The target is an AbiEi antitoxin C-terminal domain-containing protein.

Target sequence: MEDSISGKIRRRITKGRLGKIYFAKDFTDFGNDELINKALFRLEQNKVLVRLSHGIYLYPVIDKQLGLLYPAPDKIAKAIAKRDNARIIPTGSHAMNLLGLSTQVPMNVVYLTDGSPRKVNIGKRKILFKKTSPRNFEYKGKVIPLVVSALKEIGKENVSPDQMKQLEQILSQSEEKKILLNDANHAPAWIKKTILPLINKL

Starting nanobody, numbered sequentially along the chain: QVQLVESGGGLVQSGDSLRLSCTASGRSFIFMIMGWYRQAPGKRRELVADIALSGSANYADSVKGRFTISRDNTKDTVYLQMNSLKPEDTAVYYCNAWDFLSGKEYWGKGTQVTVSS

Structure prediction before any mutation:
Amino acid sequence: MEDSISGKIRRRITKGRLGKIYFAKDFTDFGNDELINKALFRLEQNKVLVRLSHGIYLYPVIDKQLGLLYPAPDKIAKAIAKRDNARIIPTGSHAMNLLGLSTQVPMNVVYLTDGSPRKVNIGKRKILFKKTSPRNFEYKGKVIPLVVSALKEIGKENVSPDQMKQLEQILSQSEEKKILLNDANHAPAWIKKTILPLINKL
Amino acid sequence: QVQLVESGGGLVQSGDSLRLSCTASGRSFIFMIMGWYRQAPGKRRELVADIALSGSANYADSVKGRFTISRDNTKDTVYLQMNSLKPEDTAVYYCNAWDFLSGKEYWGKGTQVTVSS
Repeated sequence: MEDSISGKIRRRITKGRLGKIYFAKDFTDFGNDELINKALFRLEQNKVLVRLSHGIYLYPVIDKQLGLLYPAPDKIAKAIAKRDNARIIPTGSHAMNLLGLSTQVPMNVVYLTDGSPRKVNIGKRKILFKKTSPRNFEYKGKVIPLVVSALKEIGKENVSPDQMKQLEQILSQSEEKKILLNDANHAPAWIKKTILPLINKL
Repeated sequence: QVQLVESGGGLVQSGDSLRLSCTASGRSFIFMIMGWYRQAPGKRRELVADIALSGSANYADSVKGRFTISRDNTKDTVYLQMNSLKPEDTAVYYCNAWDFLSGKEYWGKGTQVTVSS
């Protein structure tokens, strides 16, 4: 067995699943923060890990022709949120894109969080975590808060007939009607007026 | 539960084209990040391509320019168009779905693609 903390960290990481996200606190059983951070820095320097942000490392999928493949932004964001014991909601143009309400793919993928604000690089794109009011996490389901975020980005007077049709399809296929009704009551008044007729048809 | 059913595999000659399809059922396809993986005998399963809800696609370098992933949310179907096939593309191809609502991952049973020289 390897005698060093850096050797133990390397062994755990290289035996792990490709594409896994690591934090320094994943290795507190091996030693103090300084030694763990040094070992992670060395693994990044040796191309075993890719640094996504301060203290956040990817064990990458590496294509045969030296291509680096990042996990999808939503997968990275969920992994980070889980480790932060934080909740996240996609917002802005990202929320619109996820729901099929826009064809534009945003360069910055933005989430509201009740955890720490963060910026994470994923190749040419970025994940941004923006701290927000606890009110944004008062929903029981996951669909209505996403719809609320998208509709806020679209604007009260700018919801097109095609977007209304897409919203109807989303709501019909997503969660139980009881959950949708409960969450619609927490939405801003104009959003509730927009989506409640669609939910009632279900 | 999401069920994934692949089709379109087969035996072809080098230089030929094939189109794989994967249809999802059970839960809404519109919340899924869809992908194709492949596994050759004695090798690890590797990502070939994935596609976000938005249609944003990502490809392994070995297939860029030859393969195209696409999705049709109205049919709950993802496609992999494979052109200029080579013997090294021989593998079992698996459909994969990752549900961004639950974080759960689903796999199809796979479809064999064999490319003879």

All structures and outcomes here are computed predictions, untested by experiment.

## Step 1

What do the nanobody replacements N58V, F100N and L101Y do?

Prediction: They are expected to reduce affinity greatly. Originally, binder F100 lies against target L98 and L146, binder L101 meets target K142, and binder N58 has no stable partner. The variant cannot be placed reliably. Losing the hydrophobic ring at 100 is a plausible cause, though untested alone.

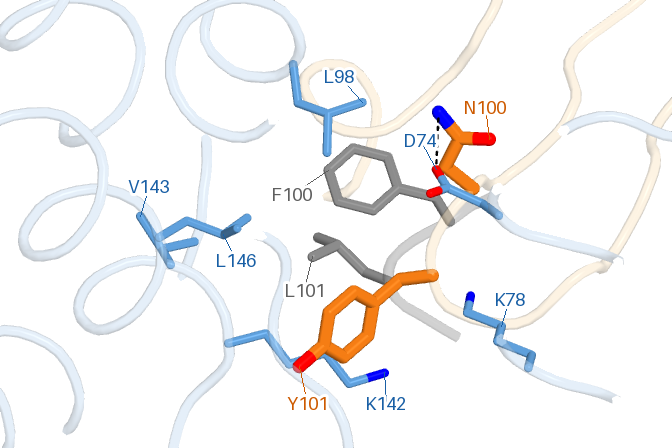
F100N and L101Y near target K78, L98, K142 and L146, with old side chains gray, new ones orange and target residues blue. The close-ups each come from a single predicted structure, whose polar contacts are dashed; the text follows the consensus of the predictions, so the two can differ.

## Step 2

How does the starting design respond to N58Q and W98F?

Prediction: The variant is superior by the score, and both replacements are kept. Like tryptophan, F98 rests against target D74, K75 and K78, while Q58 grazes target Y70 and A72. The smaller ring may let the surfaces settle together: binder I33, Y37 and L47 gain contacts, although binder F100 loses a backbone hydrogen bond.

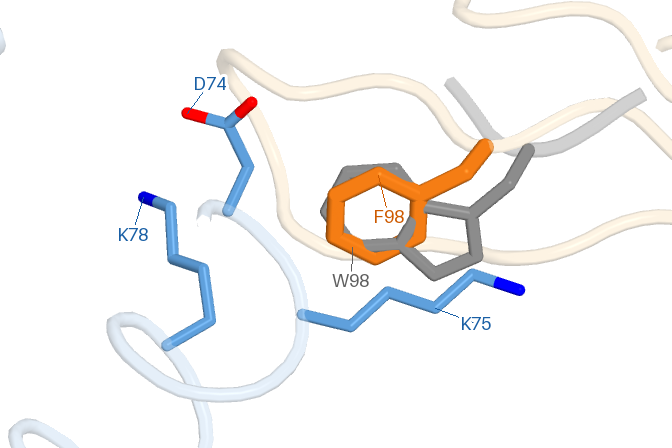
W98F beside target D74, K75 and K78.

## Step 3

What follows from adding A52V, L53N and S102T?

Prediction: They are expected to enhance affinity and are carried forward. N53 trades leucine's packing for a hydrogen bond to the backbone of target L99. The added methyl groups probably extend the reach of the other two: T102 sits against target K142, and V52 brushes target N97. Any of the three could contribute.

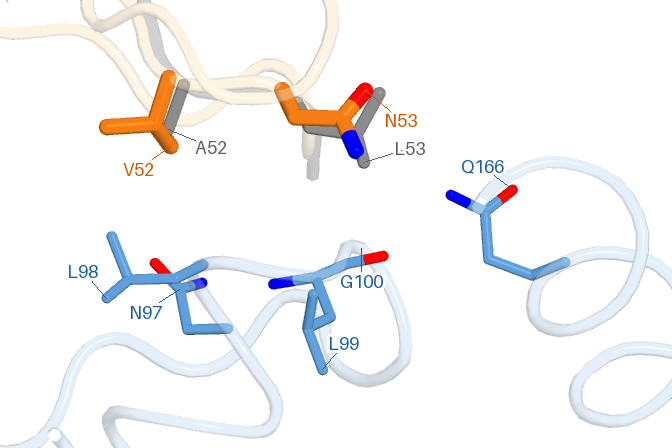
L53N and A52V near target N97, L99 and G100.

## Step 4

How do V52Y and L101E fare?

Prediction: The pair is far inferior by the score and is dropped. Y52 gains a hydrogen bond to target D74 and contact with target L98. E101 still touches target K142, but puts a negative charge near target E175. That repulsion, or the loss of leucine's hydrophobic surface, may outweigh the gains.

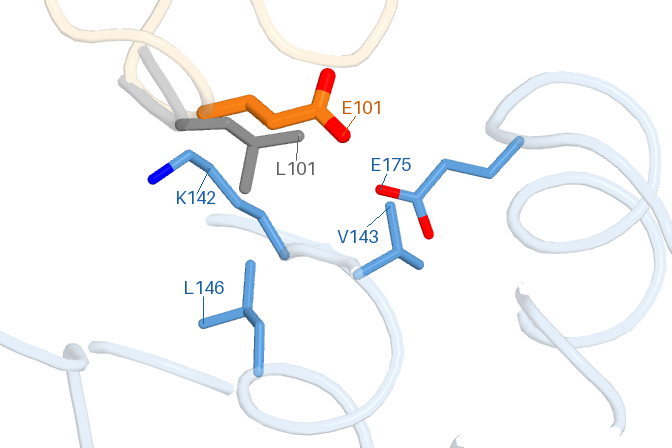
L101E with target K142, L146 and E175.

## Step 5

What happens with N53V and T102S?

Prediction: Expected affinity is about unchanged, so the best design so far stands. V53 exchanges the hydrogen bond to target L99 for packing, and S102 only skims target K142. New hydrogen bonds from binder S56 and L101 may compensate.

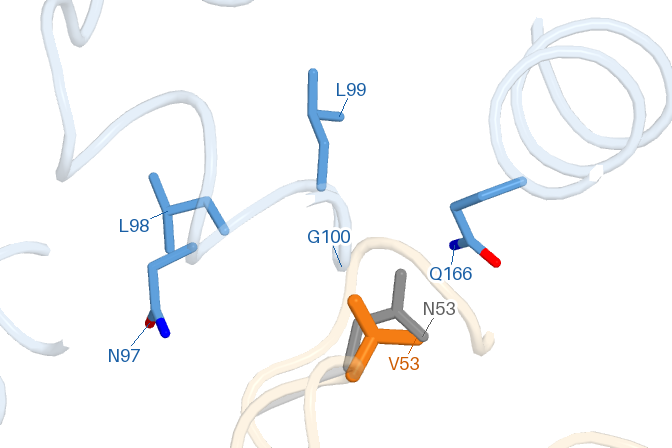
N53V near target L98, L99 and G100.

## Step 6

Where do S28Y and S56R leave the design?

Prediction: It is inferior by the score, and neither is kept. Y28 lies along target S174 and E175, where serine made little contact. R56 reaches target V105 but gives up a hydrogen bond to target N97 and approaches target R125, which probably repels it.

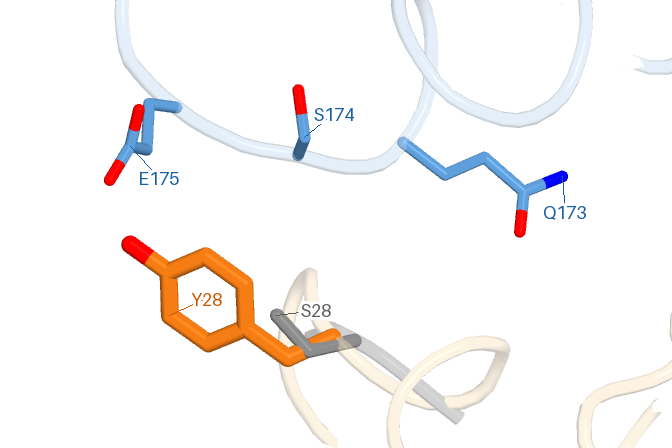
S28Y beside target Q173, S174 and E175.

## Step 7

What is the effect of F31M with G103F?

Prediction: This pair is expected to reduce affinity and is discarded. M31 retains target I170 and S174 but loses target V143, suggesting that a ring covers this hydrophobic patch more fully. F103 adds contacts with target K78 and I88, while binder I33, R44 and L47 shed others.

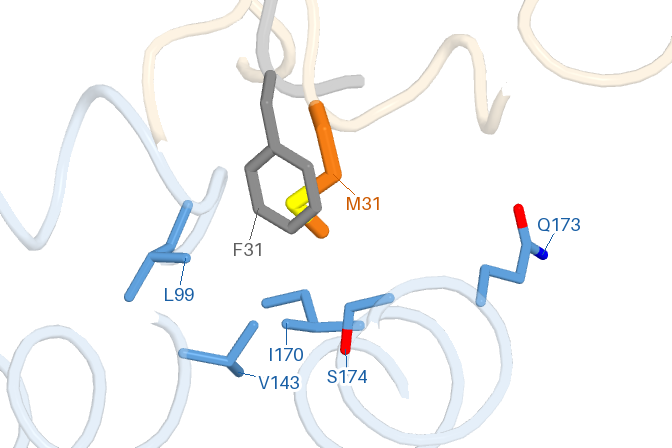
F31M among target V143, I170 and S174.

## Step 8

How do N53W and F98Y compare with the best design so far?

Prediction: They are far inferior by the score and are left behind. Bulky W53 touches target G100 and Q166 instead of hydrogen bonding to target L99. Y98 keeps target D74 and K75 but loses target K78, so its added hydroxyl may fit poorly.

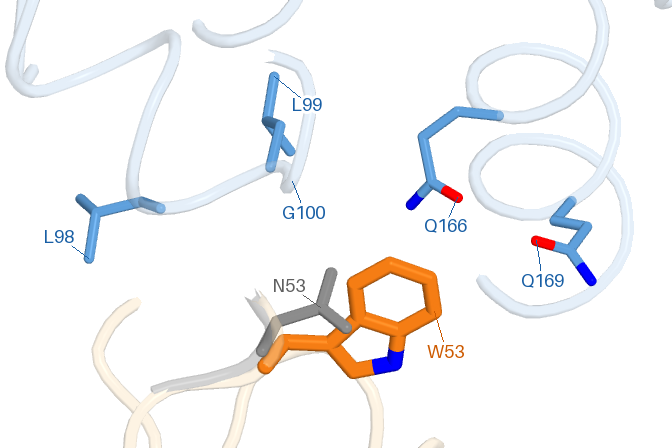
N53W near target L99, G100 and Q166.

## Step 9

What do the arginines of D50R and G103R bring?

Prediction: They are expected to reduce affinity, and neither stays. Both positions previously made only faint contact. R50 forms a salt bridge with target D74 but nears the positive target R125, and R103 engages target K78 and I88. The binder shifts and loses framework contacts, which may cancel the benefit.

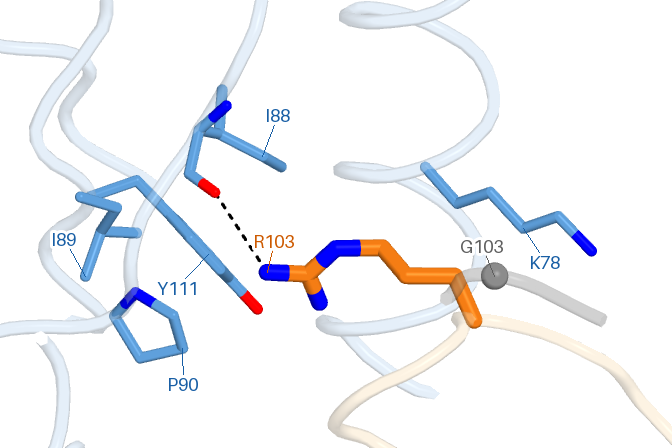
G103R with target K78 and I88.

## Step 10

What comes of V52A and F100Y?

Prediction: The variant is inferior by the score and is set aside. A52 loses a light touch on target N97. Y100 preserves phenylalanine's contacts and adds a hydrogen bond to the backbone of target L98. These contacts do not readily explain the decline.

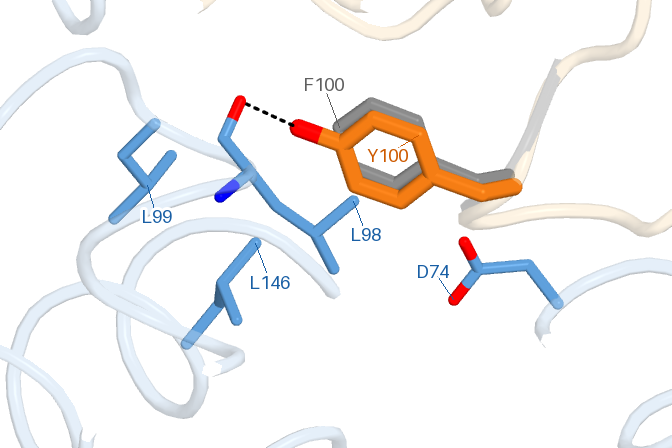
F100Y among target D74, L98 and L146.

## Step 11

How does the design take S54R and F100L?

Prediction: They are expected to reduce affinity and are not retained. R54 touches target G100 in place of a hydrogen bond to target N97. L100 keeps target D74 but loses target L98 and L146, apparently too small to span that hydrophobic surface.

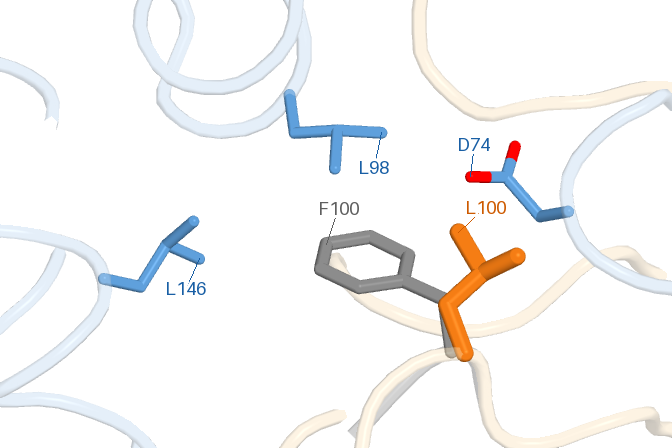
F100L with target D74, L98 and L146.

## Step 12

What results from M34L and S56T?

Prediction: The variant is superior by the score and becomes the best design so far. Neither residue at binder position 34 steadily contacts the target. Where serine hydrogen bonded to target N97, T56 leans on target V105, plausibly through its extra methyl. An indirect effect of L34 is also possible, as neighbouring binder I33 gains contact with target L98.

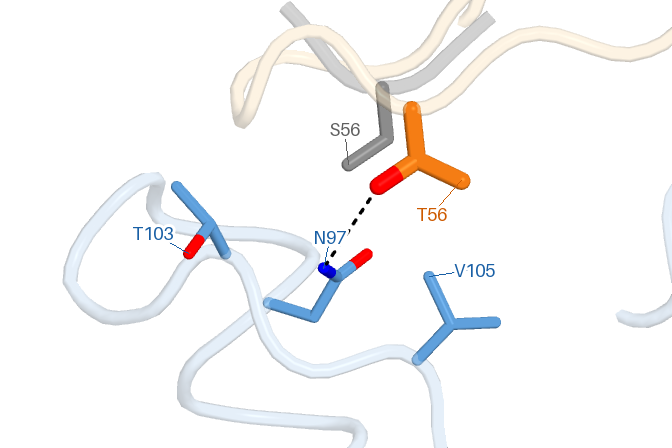
S56T near target N97, T103 and V105.

## Step 13

What if F31S, F100V and E105Y are made together?

Prediction: They are expected to reduce affinity sharply and are rejected. No dependable bound arrangement emerges. The replacements remove the rings covering target V143, I170, L98 and L146, along with the charge that pairs with target R17 and K75. Their separate costs are unknown.

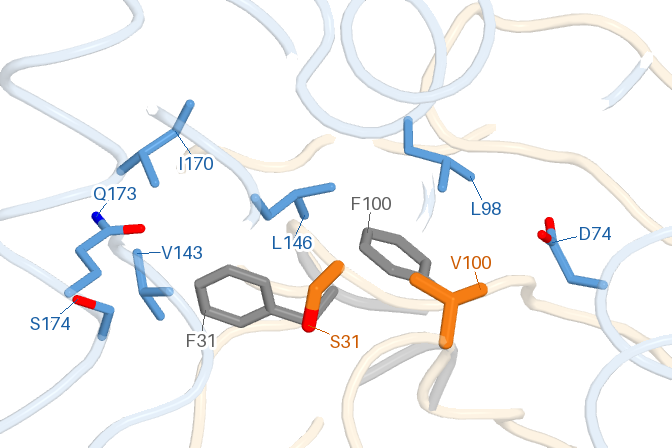
F100V and F31S with target L98, V143, L146 and I170.

## Step 14

How do D99N and K104E affect the design?

Prediction: They are expected to enhance affinity, and both are kept. Neither position has a lasting target contact before or after. Elsewhere, binder R27 gains a salt bridge with target E175, and binder I30 meets target Q173. The effect is presumably indirect, perhaps through loop shape or charge distribution.

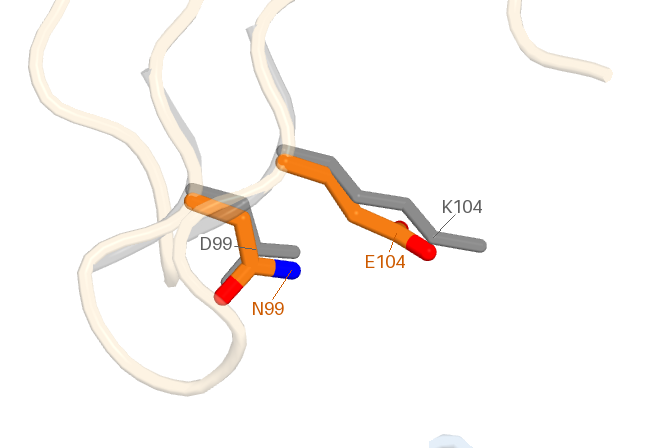
D99N and K104E, with no target residue close enough to draw.

## Step 15

What do N53I and F98N change?

Prediction: The result is far inferior by the score and is discarded. I53 still touches target L99 but cannot make asparagine's hydrogen bond, now modelled to the backbone of target L98. N98 loses steady contact with target D74, K75 and K78, suggesting that a small amide cannot stand in for the ring.

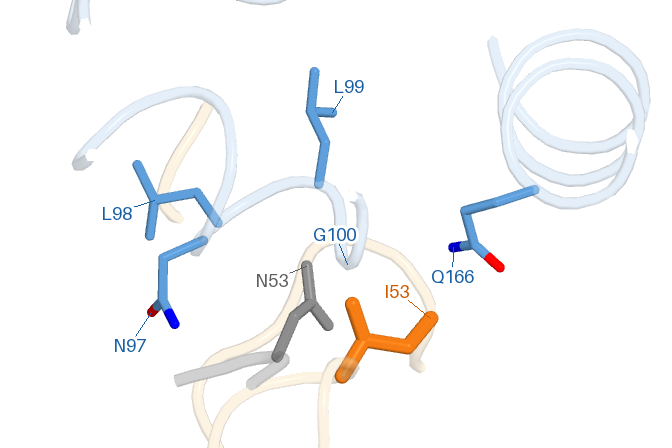
N53I beside target L98 and L99.

## Step 16

How does F98Y fare alongside S28M?

Prediction: The pair is expected to reduce affinity greatly and is dropped. M28 forfeits serine's hydrogen bond to target Q173, and binder R27 loses its salt bridge. Y98 loses target K78, as in step 8, which strengthens the case against the hydroxyl without isolating it.

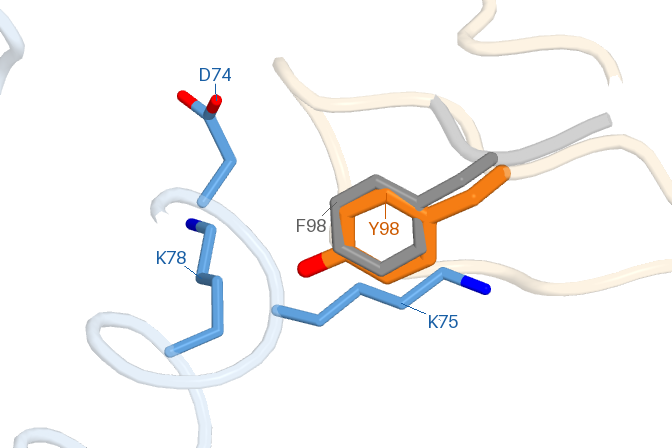
F98Y with target D74, K75 and K78.

## Step 17

What is the outcome of I30Y with F98H?

Prediction: The variant is far inferior by the score, so neither stays. Y30 holds isoleucine's contacts and adds a hydrogen bond to target Q166. H98 keeps only target K75, making its smaller, more polar ring the likelier cause.

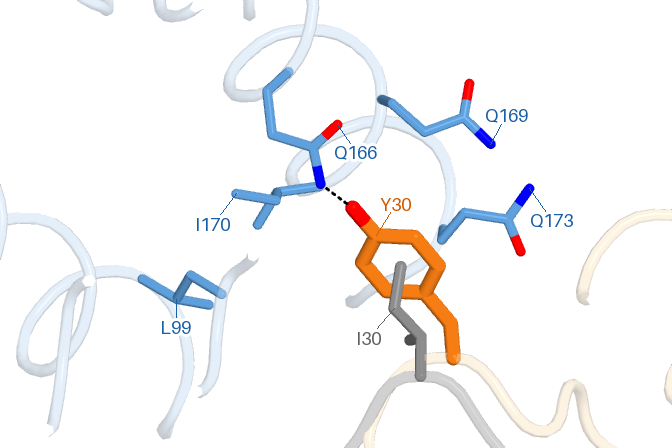
I30Y near target Q166, Q169, I170 and Q173.

## Step 18

Where do I30L and L101Q lead?

Prediction: They are expected to reduce affinity greatly and are not adopted. L30, branched differently, retains target I170 but loses target Q169 and Q173. Polar Q101 keeps target K78 and K142 but loses the hydrophobic target L146. Either loss may matter.

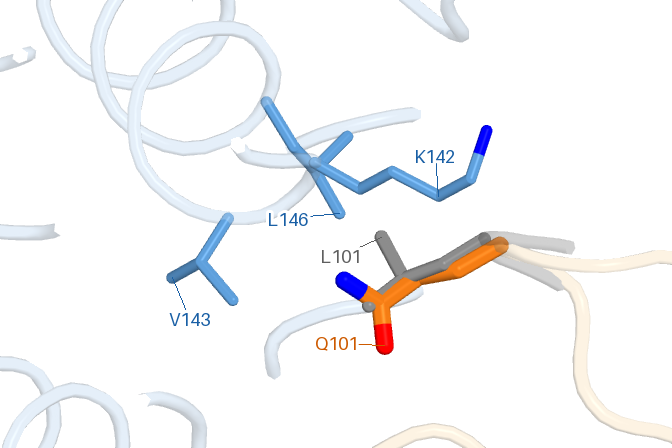
L101Q beside target K142, V143 and L146.

## What the predictions favor

The best design overall comes from step 14 and is far superior to the start by the score. It carries M34L, A52V, L53N, S56T, N58Q, W98F, D99N, S102T and K104E.

Final sequence: QVQLVESGGGLVQSGDSLRLSCTASGRSFIFMILGWYRQAPGKRRELVADIVNSGTAQYADSVKGRFTISRDNTKDTVYLQMNSLKPEDTAVYYCNAFNFLTGEEYWGKGTQVTVSS

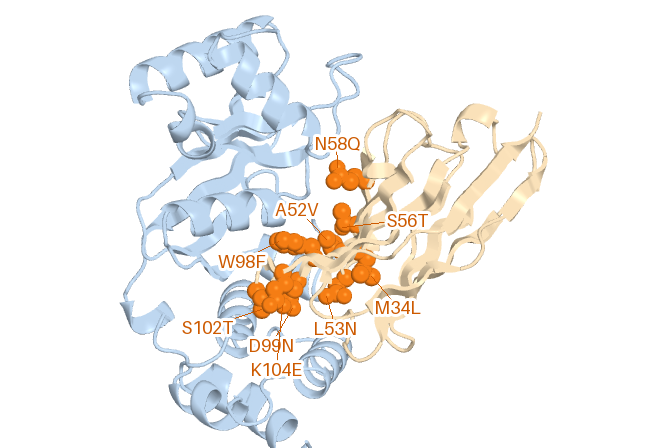
The final complex, with the target pale blue, the binder pale orange and side chains that differ from the start as orange spheres.

The predictions favor hydrophobic side chains of particular shapes. In CDR3, F98 lies against target D74, K75 and K78, F100 covers target L98, L99 and L146, and L101 meets target K142 and L146. In CDR1, I30 and F31 cover the patch around target I170.

Around these, they favor compact polar residues: S28 for target Q173, N53 for the backbone of target L98, and S54 and T56 for target N97, to which both hydrogen bond in the final model. Complementary charges pair binder E105 with target R17 and K75, and binder R27 with target E175. In the framework, Y37 bonds to target K75, and R44 to target T14 and Y59.

With the caution that replacements were always tested in groups, the predictions argue against these choices in the binder: tyrosine, histidine or asparagine at 98, giving up phenylalanine at 31 or 100, polar residues at 101, and arginine at 50 or 56, near target R125.